The target is a ketosteroid isomerase-like protein from Jiangella, possibly a single domain of it.

Target sequence: MTENDIVGLARKACSHLEARYQDGQAGITPPRPLDYHPLIDMFAEDGVFKVPCPPGTPVFGGEFRGKDAIKKLFLEDDPDLIEGLVVEKPLEYFCNGDRVVVLTSYAYTIKKTGAIAKGKDIALVLDFADGRISVATEIQDLSEWADAYSQND

Starting binder: DLLDALYEKAVRDDGDDEDDYYILLGYAEKVSDEIAAIKRAGNDGSDAAKAELRRLRALRDEVYRHVDRKRAAMQQ

Computed backbone of the complex, before any changes:
């Protein structure tokens, strides 16, 4: 596979973010709902999505192994945790071998507290094998999440 | 009300309409917001709240079955 082919796969996997950015730029209100299915389908059956924090910290750290766990994460856990996702920057794709790094920025509301996170630069690191995502790693500053889940109630 | 009516129409239509597909996804989001609202109220351990959460989760599963059906039709 060429680098252009692998970047094409990454763009397909991130089509939900691309659509959300496009709708924001076009002033479309409400924007299209997030459609995670192209991303989920791109994972290998034994693929892994991970947030590089100790498991369960602040709330979604650790690894989600296999397509069933990844599906639950995006279709159930994520919607239970976040609302109002805005993609603030166009997605940038950087390819080296079978790895694509995707850079963008989010704003969203943390459902537990109503706290708003803005300007959240994120890196999504996609490792491909045999035309599928073997590992996806999401990196972002989780300070707002740590604050939201550390409250003494 | 309007979203409920749009959902019911989208479910009835067996075609490959992309607008109906996004109506279904939007309905799944609505159900997820309702689930989160119950949890945020802090009474999700009561029998009434547990029953409503079970109903909403079952509804969301049903919505995603319709999403899957519509997605398959769009890929033909």
């Amino acid at each position: 596979m060429t680098e252009n082919d692998i970047v094409g796969l990454a763009r397909k996997a991130c089509s939900h973010l691309e659509a959300r950015y496009q709708d924001g730029q076009a002033g479309i209100t409400p924007p299209r709902p997030l459609d995670y299915h192209p991303l989920i389908d791109m994972f290998a059956e034994d693929g892994v999505f991970k947030v590089p924090c100790p498991p369960g910290t602040p709330v979604f750290g650790g690894e989600f192994r296999g397509k069933d766990a990844i599906k639950k994460l995006f279709l159930e856990d994520d919607p239970d945790l976040i609302e109002g996702l805005v993609v603030e920057k166009p997605l940038e794709y950087f390819c080296n071998g079978d790895r694509v790094v995707v850079l963008t920025s989010y704003a969203y509301t943390i459902k537990k507290t109503g706290a708003i996170a803005k300007g959240k630069d994120i890196a999504l690191v996609l490792d491909f094998a045999d035309g599928r995502i073997s590992v996806a790693t999401e990196i972002q500053d989780l300070s707002e999440w740590a604050d939201a889940y550390s409250q003494n109630d | 009300d309007l979203l409920d009516a749009l959902y019911e129409k989208a479910v009835r239509d067996d075609g490959d309409d992309e607008d109906d597909y996004y109506i279904l996804l939007g309905y799944a989001e609505k159900v997820s917001d309702e689930i989160a609202a119950i949890k945020r109220a802090g009474n999700d351990g009561s029998d009434a709240a547990k029953a409503e959460l079970r109903r909403l989760r079952a509804l969301r599963d049903e919505v995603y079955r319709h999403v899957d059906r519509k997605r398959a039709a769009m890929q033909q």

All structures and outcomes here are computed predictions, and none has been confirmed by experiment.

## Position 69

Problem: What does R69K, on the binder's third helix, do to the starting design?

Solution: The modelled interface is essentially unchanged. Neither side chain keeps a contact with the target, and the swap preserves the positive charge. The starting design remains the best design so far.

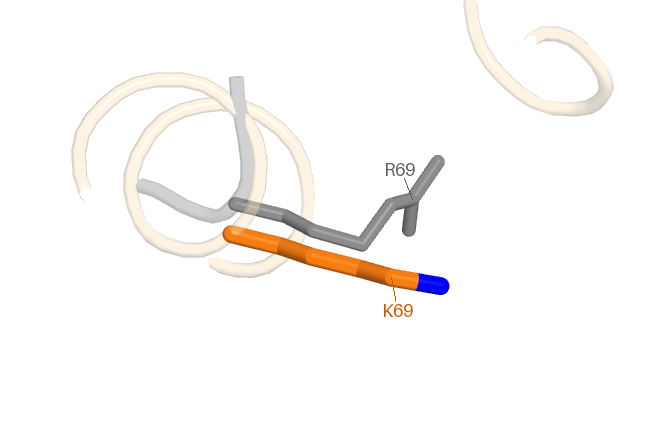
R69K, with no target residue near enough to draw; close-ups show old side chains in gray, new ones in orange and target residues in blue. Here and below, any dashes link polar atoms that lie close in one sampled model; the description keeps to bonds found in a majority of the models.

## Position 21

Problem: How does Y21Q, on the second helix, fare?

Solution: It is predicted to impair binding and is dropped. Tyrosine both hydrogen-bonds to the target's D35 and rests against it, whereas glutamine keeps only the bond. Other contacts shift too, but the ring's broad surface probably matters alongside its hydroxyl.

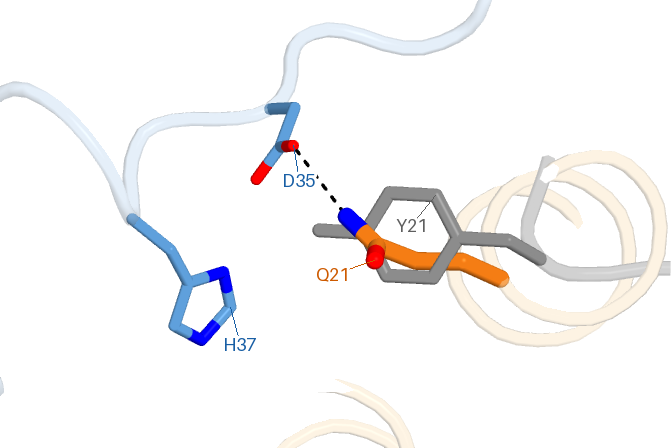
Y21Q beside the target's D35 and H37.

## Positions 25, 32 and 39

Problem: What happens with L25I, S32A and K39Y, all on the second helix?

Solution: The modelled interface deteriorates sharply, so none is kept. I25 still lies against the target's P33 and D35, and A32 against its P79. Y39, however, gives up lysine's salt bridge to the target's D80 and gains nothing. That loss is a plausible cause, though this mutant cannot separate the swaps.

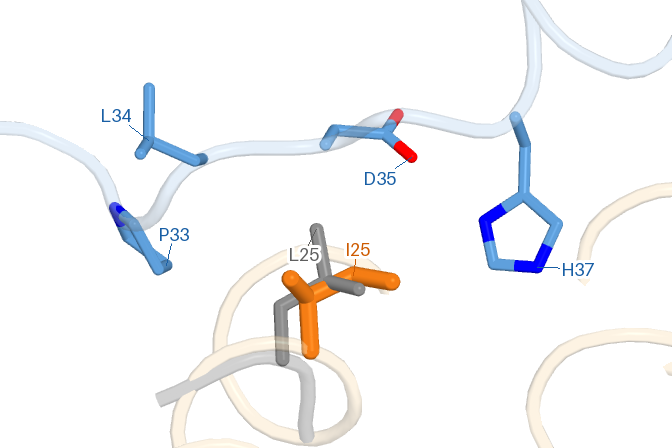
L25I with the target's P33, L34, D35 and H37.

## Positions 22, 67 and 71

Problem: What if Y22W on the second helix joins V67M and R71A on the third?

Solution: By the model, this mutant is far less likely to bind, and it is set aside. W22 keeps tyrosine's contact with the target's P33 but loses R32. M67 reaches the target's H37, which valine only grazed, while A71 loses both H37 and the salt bridge to the target's D41. The losses apparently outweigh the gains, including a new salt bridge from binder R40 to target E83.

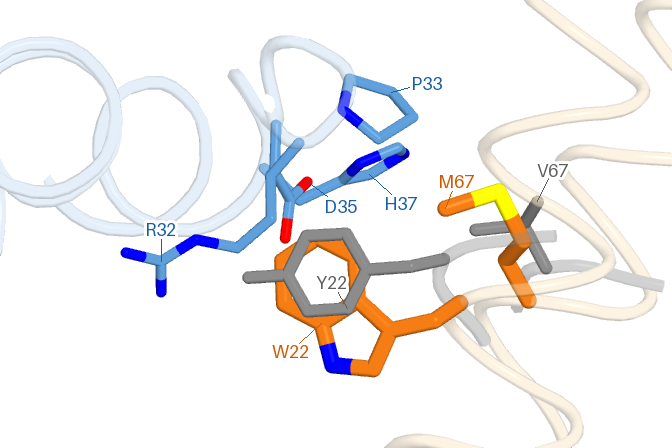
Y22W and V67M near the target's R32, P33, D35 and H37.

## Positions 32, 33 and 40

Problem: How does the second helix take S32Y, D33L and R40Q?

Solution: The swaps are predicted to impair binding severely and are discarded. The model cannot place this mutant reliably, so its contacts are unknown. Previously, S32 touched the target's P79, D33 formed a salt bridge with its K111, and R40 hydrogen-bonded to the backbone of its K111 and T113. Leucine cannot replace that salt bridge, and tyrosine may crowd the site.

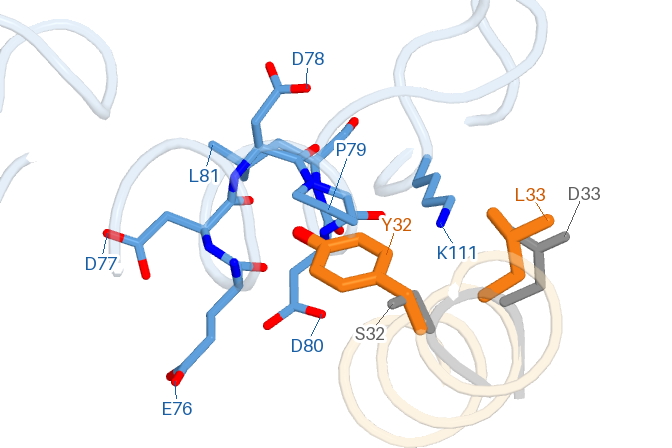
S32Y and D33L overlaid on the earlier design's pose, near the target's P79, D80 and K111.

## Positions 32, 40 and 71

Problem: What follows from S32E and R40Y on the second helix, with R71H on the third?

Solution: The modelled interface deteriorates greatly, and the mutant is dropped. E32 still touches the target's P79 but brings negative charge near its D80, which loses its salt bridge with binder R60. Y40 trades backbone hydrogen bonds for packing against the target's K111 and K112. H71 still meets the target's H37 but holds D41 by a hydrogen bond instead of a salt bridge. Poorer charge pairing may be responsible, though no swap is isolated.

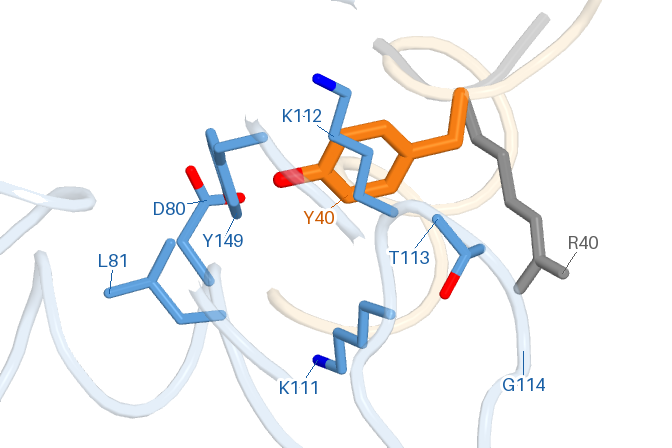
R40Y among the target's D80, L81, K111, K112 and T113.

## Position 71

Problem: What does R71Y do alone on the third helix?

Solution: The mutant is less likely to bind, by the model, so arginine stays. Tyrosine lies against the target's H37 and P38, and binder D68 gains a hydrogen bond to H37, but the salt bridge to the target's D41 disappears. Positive charge seems worth more here than extra packing.

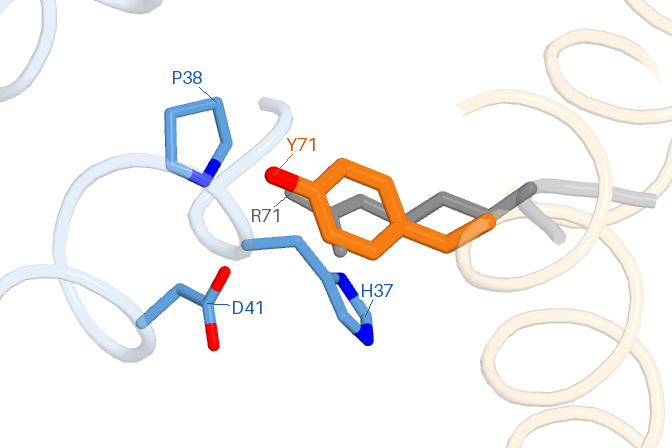
R71Y facing the target's H37, P38 and D41.

## Positions 32, 36 and 68

Problem: How do S32N and A36P on the second helix fare with D68S on the third?

Solution: Together they are predicted to impair binding and are not kept. N32 retains the target's P79 and adds a backbone hydrogen bond to its K111, which P36 touches as alanine did. S68 loses only marginal contacts. Binder K39, however, loses its salt bridge to the target's D80, perhaps because proline distorts the helix one turn away.

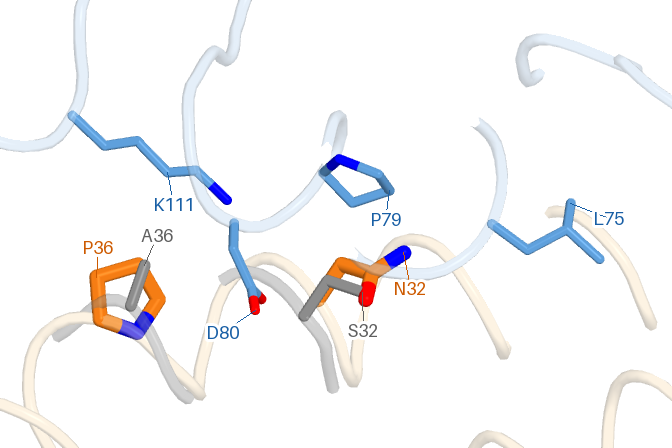
S32N and A36P with the target's L75, P79, D80 and K111.

## Position 64

Problem: What is the effect of Y64R on the third helix?

Solution: The modelled interface deteriorates, so tyrosine stays. The ring lay against the target's H37 and L75. Arginine keeps L75 and gains a salt bridge to the target's E76, but leaves H37. A rigid aromatic surface may suit this spot better than a flexible, charged chain.

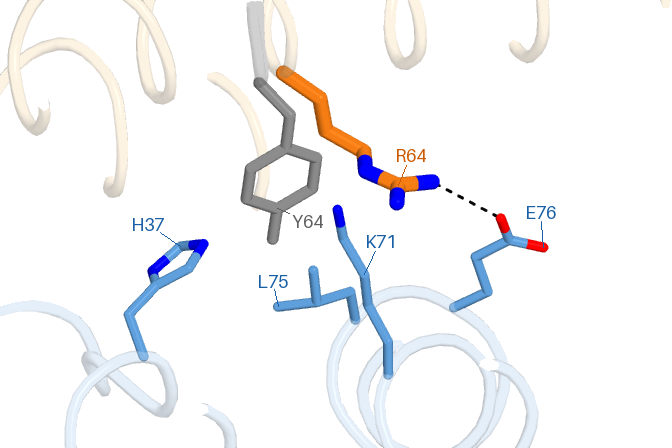
Y64R among the target's H37, K71, L75 and E76.

## Positions 25, 39 and 60

Problem: What about L25M and K39I on the second helix, plus R60Q on the third?

Solution: The model finds this mutant much less likely to bind, and it is abandoned. No dependable bound arrangement emerges. K39 and R60 both formed salt bridges with the target's D80, which neither replacement can do. That may explain the result, although methionine could also disturb leucine's fit against the target's P33 and D35.

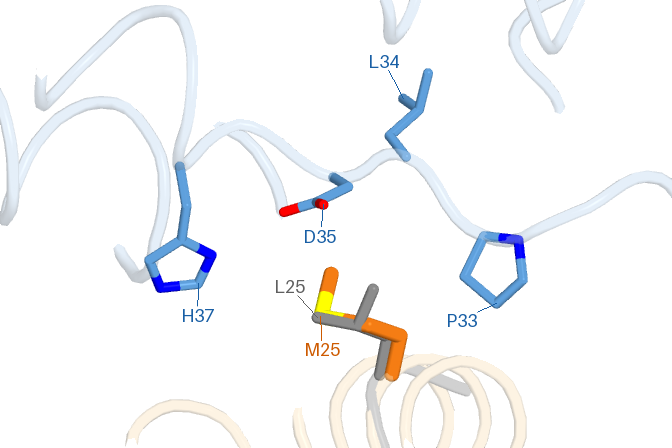
L25M superimposed on the earlier design's pose, by the target's P33, L34, D35 and H37.

## Position 67

Problem: How does V67H, on the third helix, compare?

Solution: It is predicted to impair binding and is left out. Histidine presses against the target's H37, which valine only brushed. Meanwhile binder Y64 loses H37 and gains a hydrogen bond to the backbone of the target's L75. These exchanges do not clearly explain the decline.

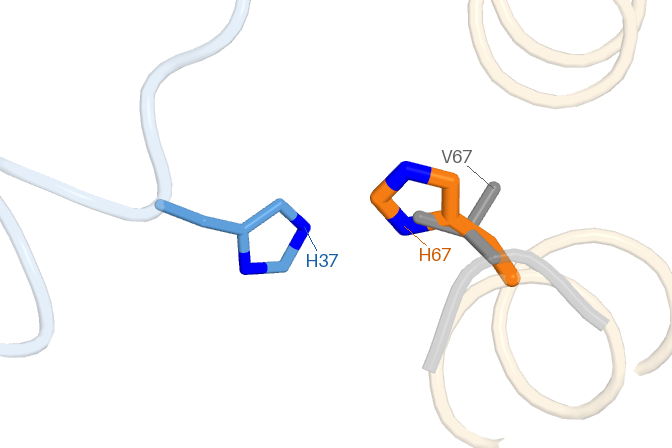
V67H next to the target's H37.

## Position 2

Problem: What does L2I do on the first helix?

Solution: Predicted binding stays about level, and the swap is not adopted. These similar hydrophobic side chains both lack any lasting contact with the target.

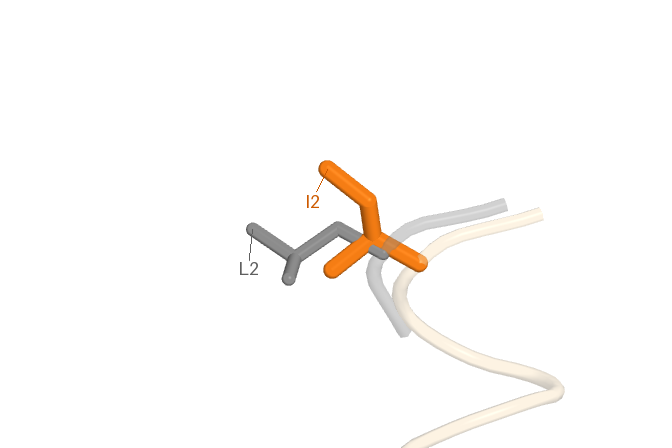
L2I, with no target residue in drawing range.

## Position 25

Problem: What happens with L25Q alone, on the second helix?

Solution: The modelled interface deteriorates drastically, so leucine stays. It sat against the target's P33 and D35, whereas the glutamine mutant cannot be positioned with confidence. Proline's ring offers a nonpolar surface, so this spot probably needs a hydrophobic partner.

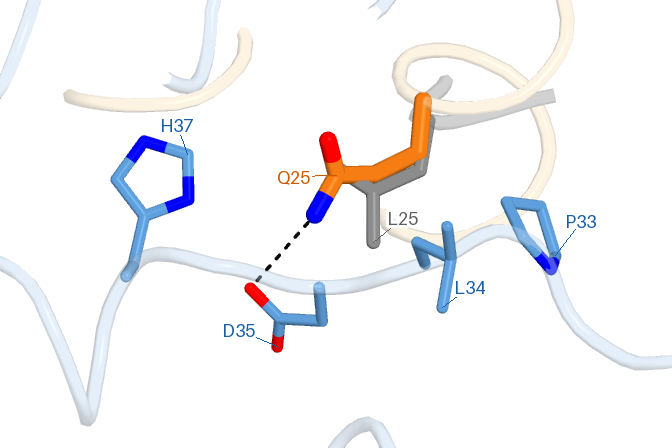
L25Q by the target's P33, L34, D35 and H37.

## Positions 25, 29 and 61

Problem: How do L25H and E29R on the second helix fare with D61Y on the third?

Solution: They are predicted to impair binding heavily and are discarded, with the mutant's placement uncertain. Histidine puts a polar ring where leucine met the target's P33. Arginine replaces a glutamate that paired with the target's R20, inviting repulsion. Tyrosine removes a negative charge near the target's E76, but any benefit is hidden.

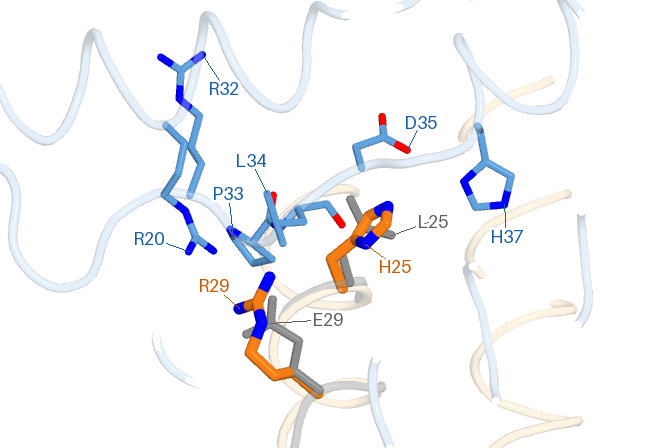
L25H and E29R laid over the earlier design's pose, near the target's R20, P33 and D35.

## Positions 29, 40 and 60

Problem: What comes of E29P and R40Q on the second helix, with R60M on the third?

Solution: By the model, the mutant is far less likely to bind, and it is dropped. Its bound position is unresolved. Proline may disrupt the helix where E29 met the target's R20, P33 and L34. Glutamine shortens the side chain that reached the target's K111 and T113, and methionine cannot form a salt bridge with its D80.

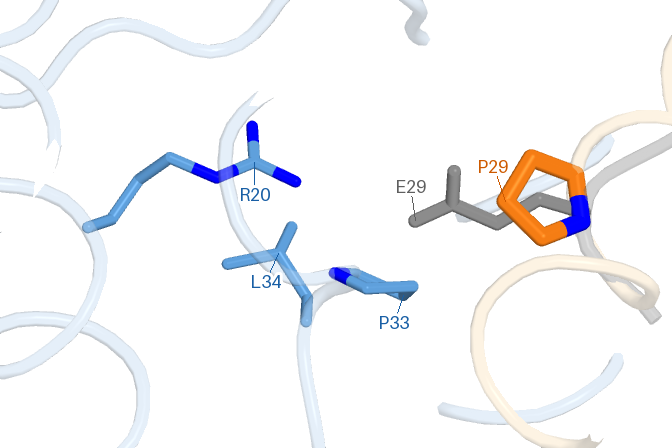
E29P overlaid on the earlier design's pose, with the target's R20, P33 and L34.

## Position 22

Problem: What does Y22D do on the second helix?

Solution: The modelled interface deteriorates, leaving the starting design as the best design so far. Tyrosine covered the target's R32 and P33, which aspartate scarcely reaches. Although its charge could complement R32, size and shape appear to matter more.

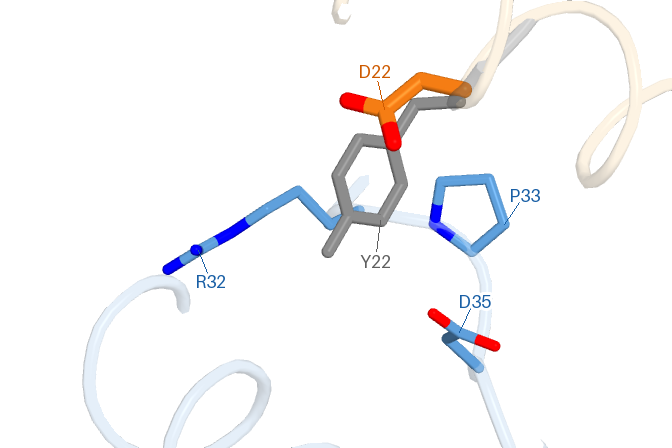
Y22D near the target's R32, P33 and D35.

## Positions 28, 29 and 74

Problem: What results from A28V and E29D on the second helix, with M74L on the third?

Solution: They are predicted to improve binding, and all three carry forward into a new best design so far. Positions 28 and 74 have no regular target contact before or after. The shorter D29 only skims the target's P33, losing the salt bridge to its R20 and the hydrogen bond to its L34 backbone. Binder Y64 gains a hydrogen bond to the target's L75 backbone, but poorer mutants had that too. The contacts do not explain the gain, and no single swap can be credited.

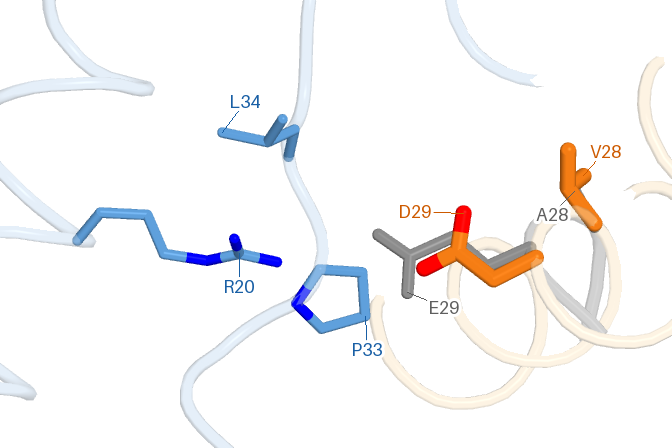
E29D and A28V near the target's R20, P33 and L34.

## Position 40

Problem: What does R40Y, on the second helix, do to the best design so far?

Solution: The modelled interface improves, and the swap is kept. Arginine hydrogen-bonded to the target's K111 backbone. Tyrosine instead bonds to the backbone of the target's D80 and lies against its K111 and K112. The ring probably suits the lysines' hydrocarbon stems while removing positive charge from their neighborhood. The earlier decline with R40Y may therefore reflect its companion swaps or the different background.

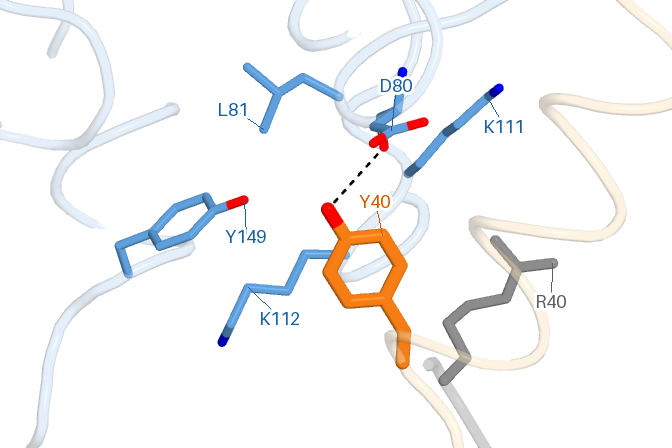
R40Y among the target's D80, L81, K111, K112 and Y149.

## What the target wants

The overall best design carries A28V, E29D, R40Y and M74L. The model places it confidently and finds it far more likely to bind than the starting design.

Final binder: DLLDALYEKAVRDDGDDEDDYYILLGYVDKVSDEIAAIKYAGNDGSDAAKAELRRLRALRDEVYRHVDRKRAALQQ

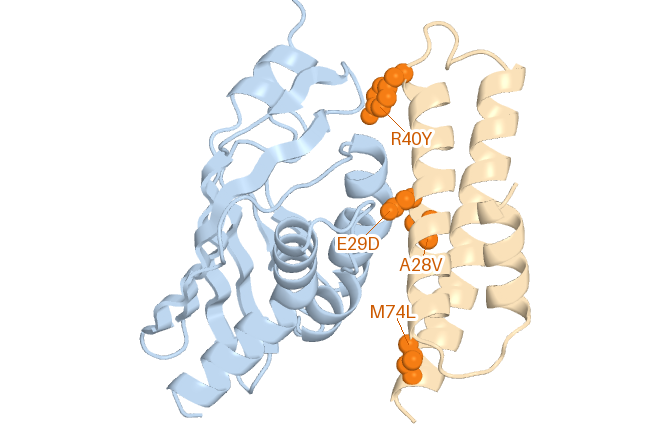
The final complex, with the target pale blue, the binder pale orange and side chains that differ from the start as orange spheres.

The predictions favor an interface carried by the binder's second and third helices. Around the target's R32, P33 and D35, they favor aromatic Y21 and Y22 with hydrophobic L25. Binder Y64 suits the target's L75, and Y40 suits its K111 and K112 while bonding to the D80 backbone.

They also favor matched charges, most directly binder R71 with the target's D41. Binder K39 and R60 pair with the target's D80, and binder D33 with its K111, although these positions, like the small S32 and A36, were changed only in combinations. The binder's salt bridge from position 29 appears dispensable.

The predictions argue against a polar residue at binder position 25, histidine at 67, and trading the interface tyrosines for smaller or charged side chains. More tentatively, they disfavor prolines within the second helix and added negative charge near the target's D80.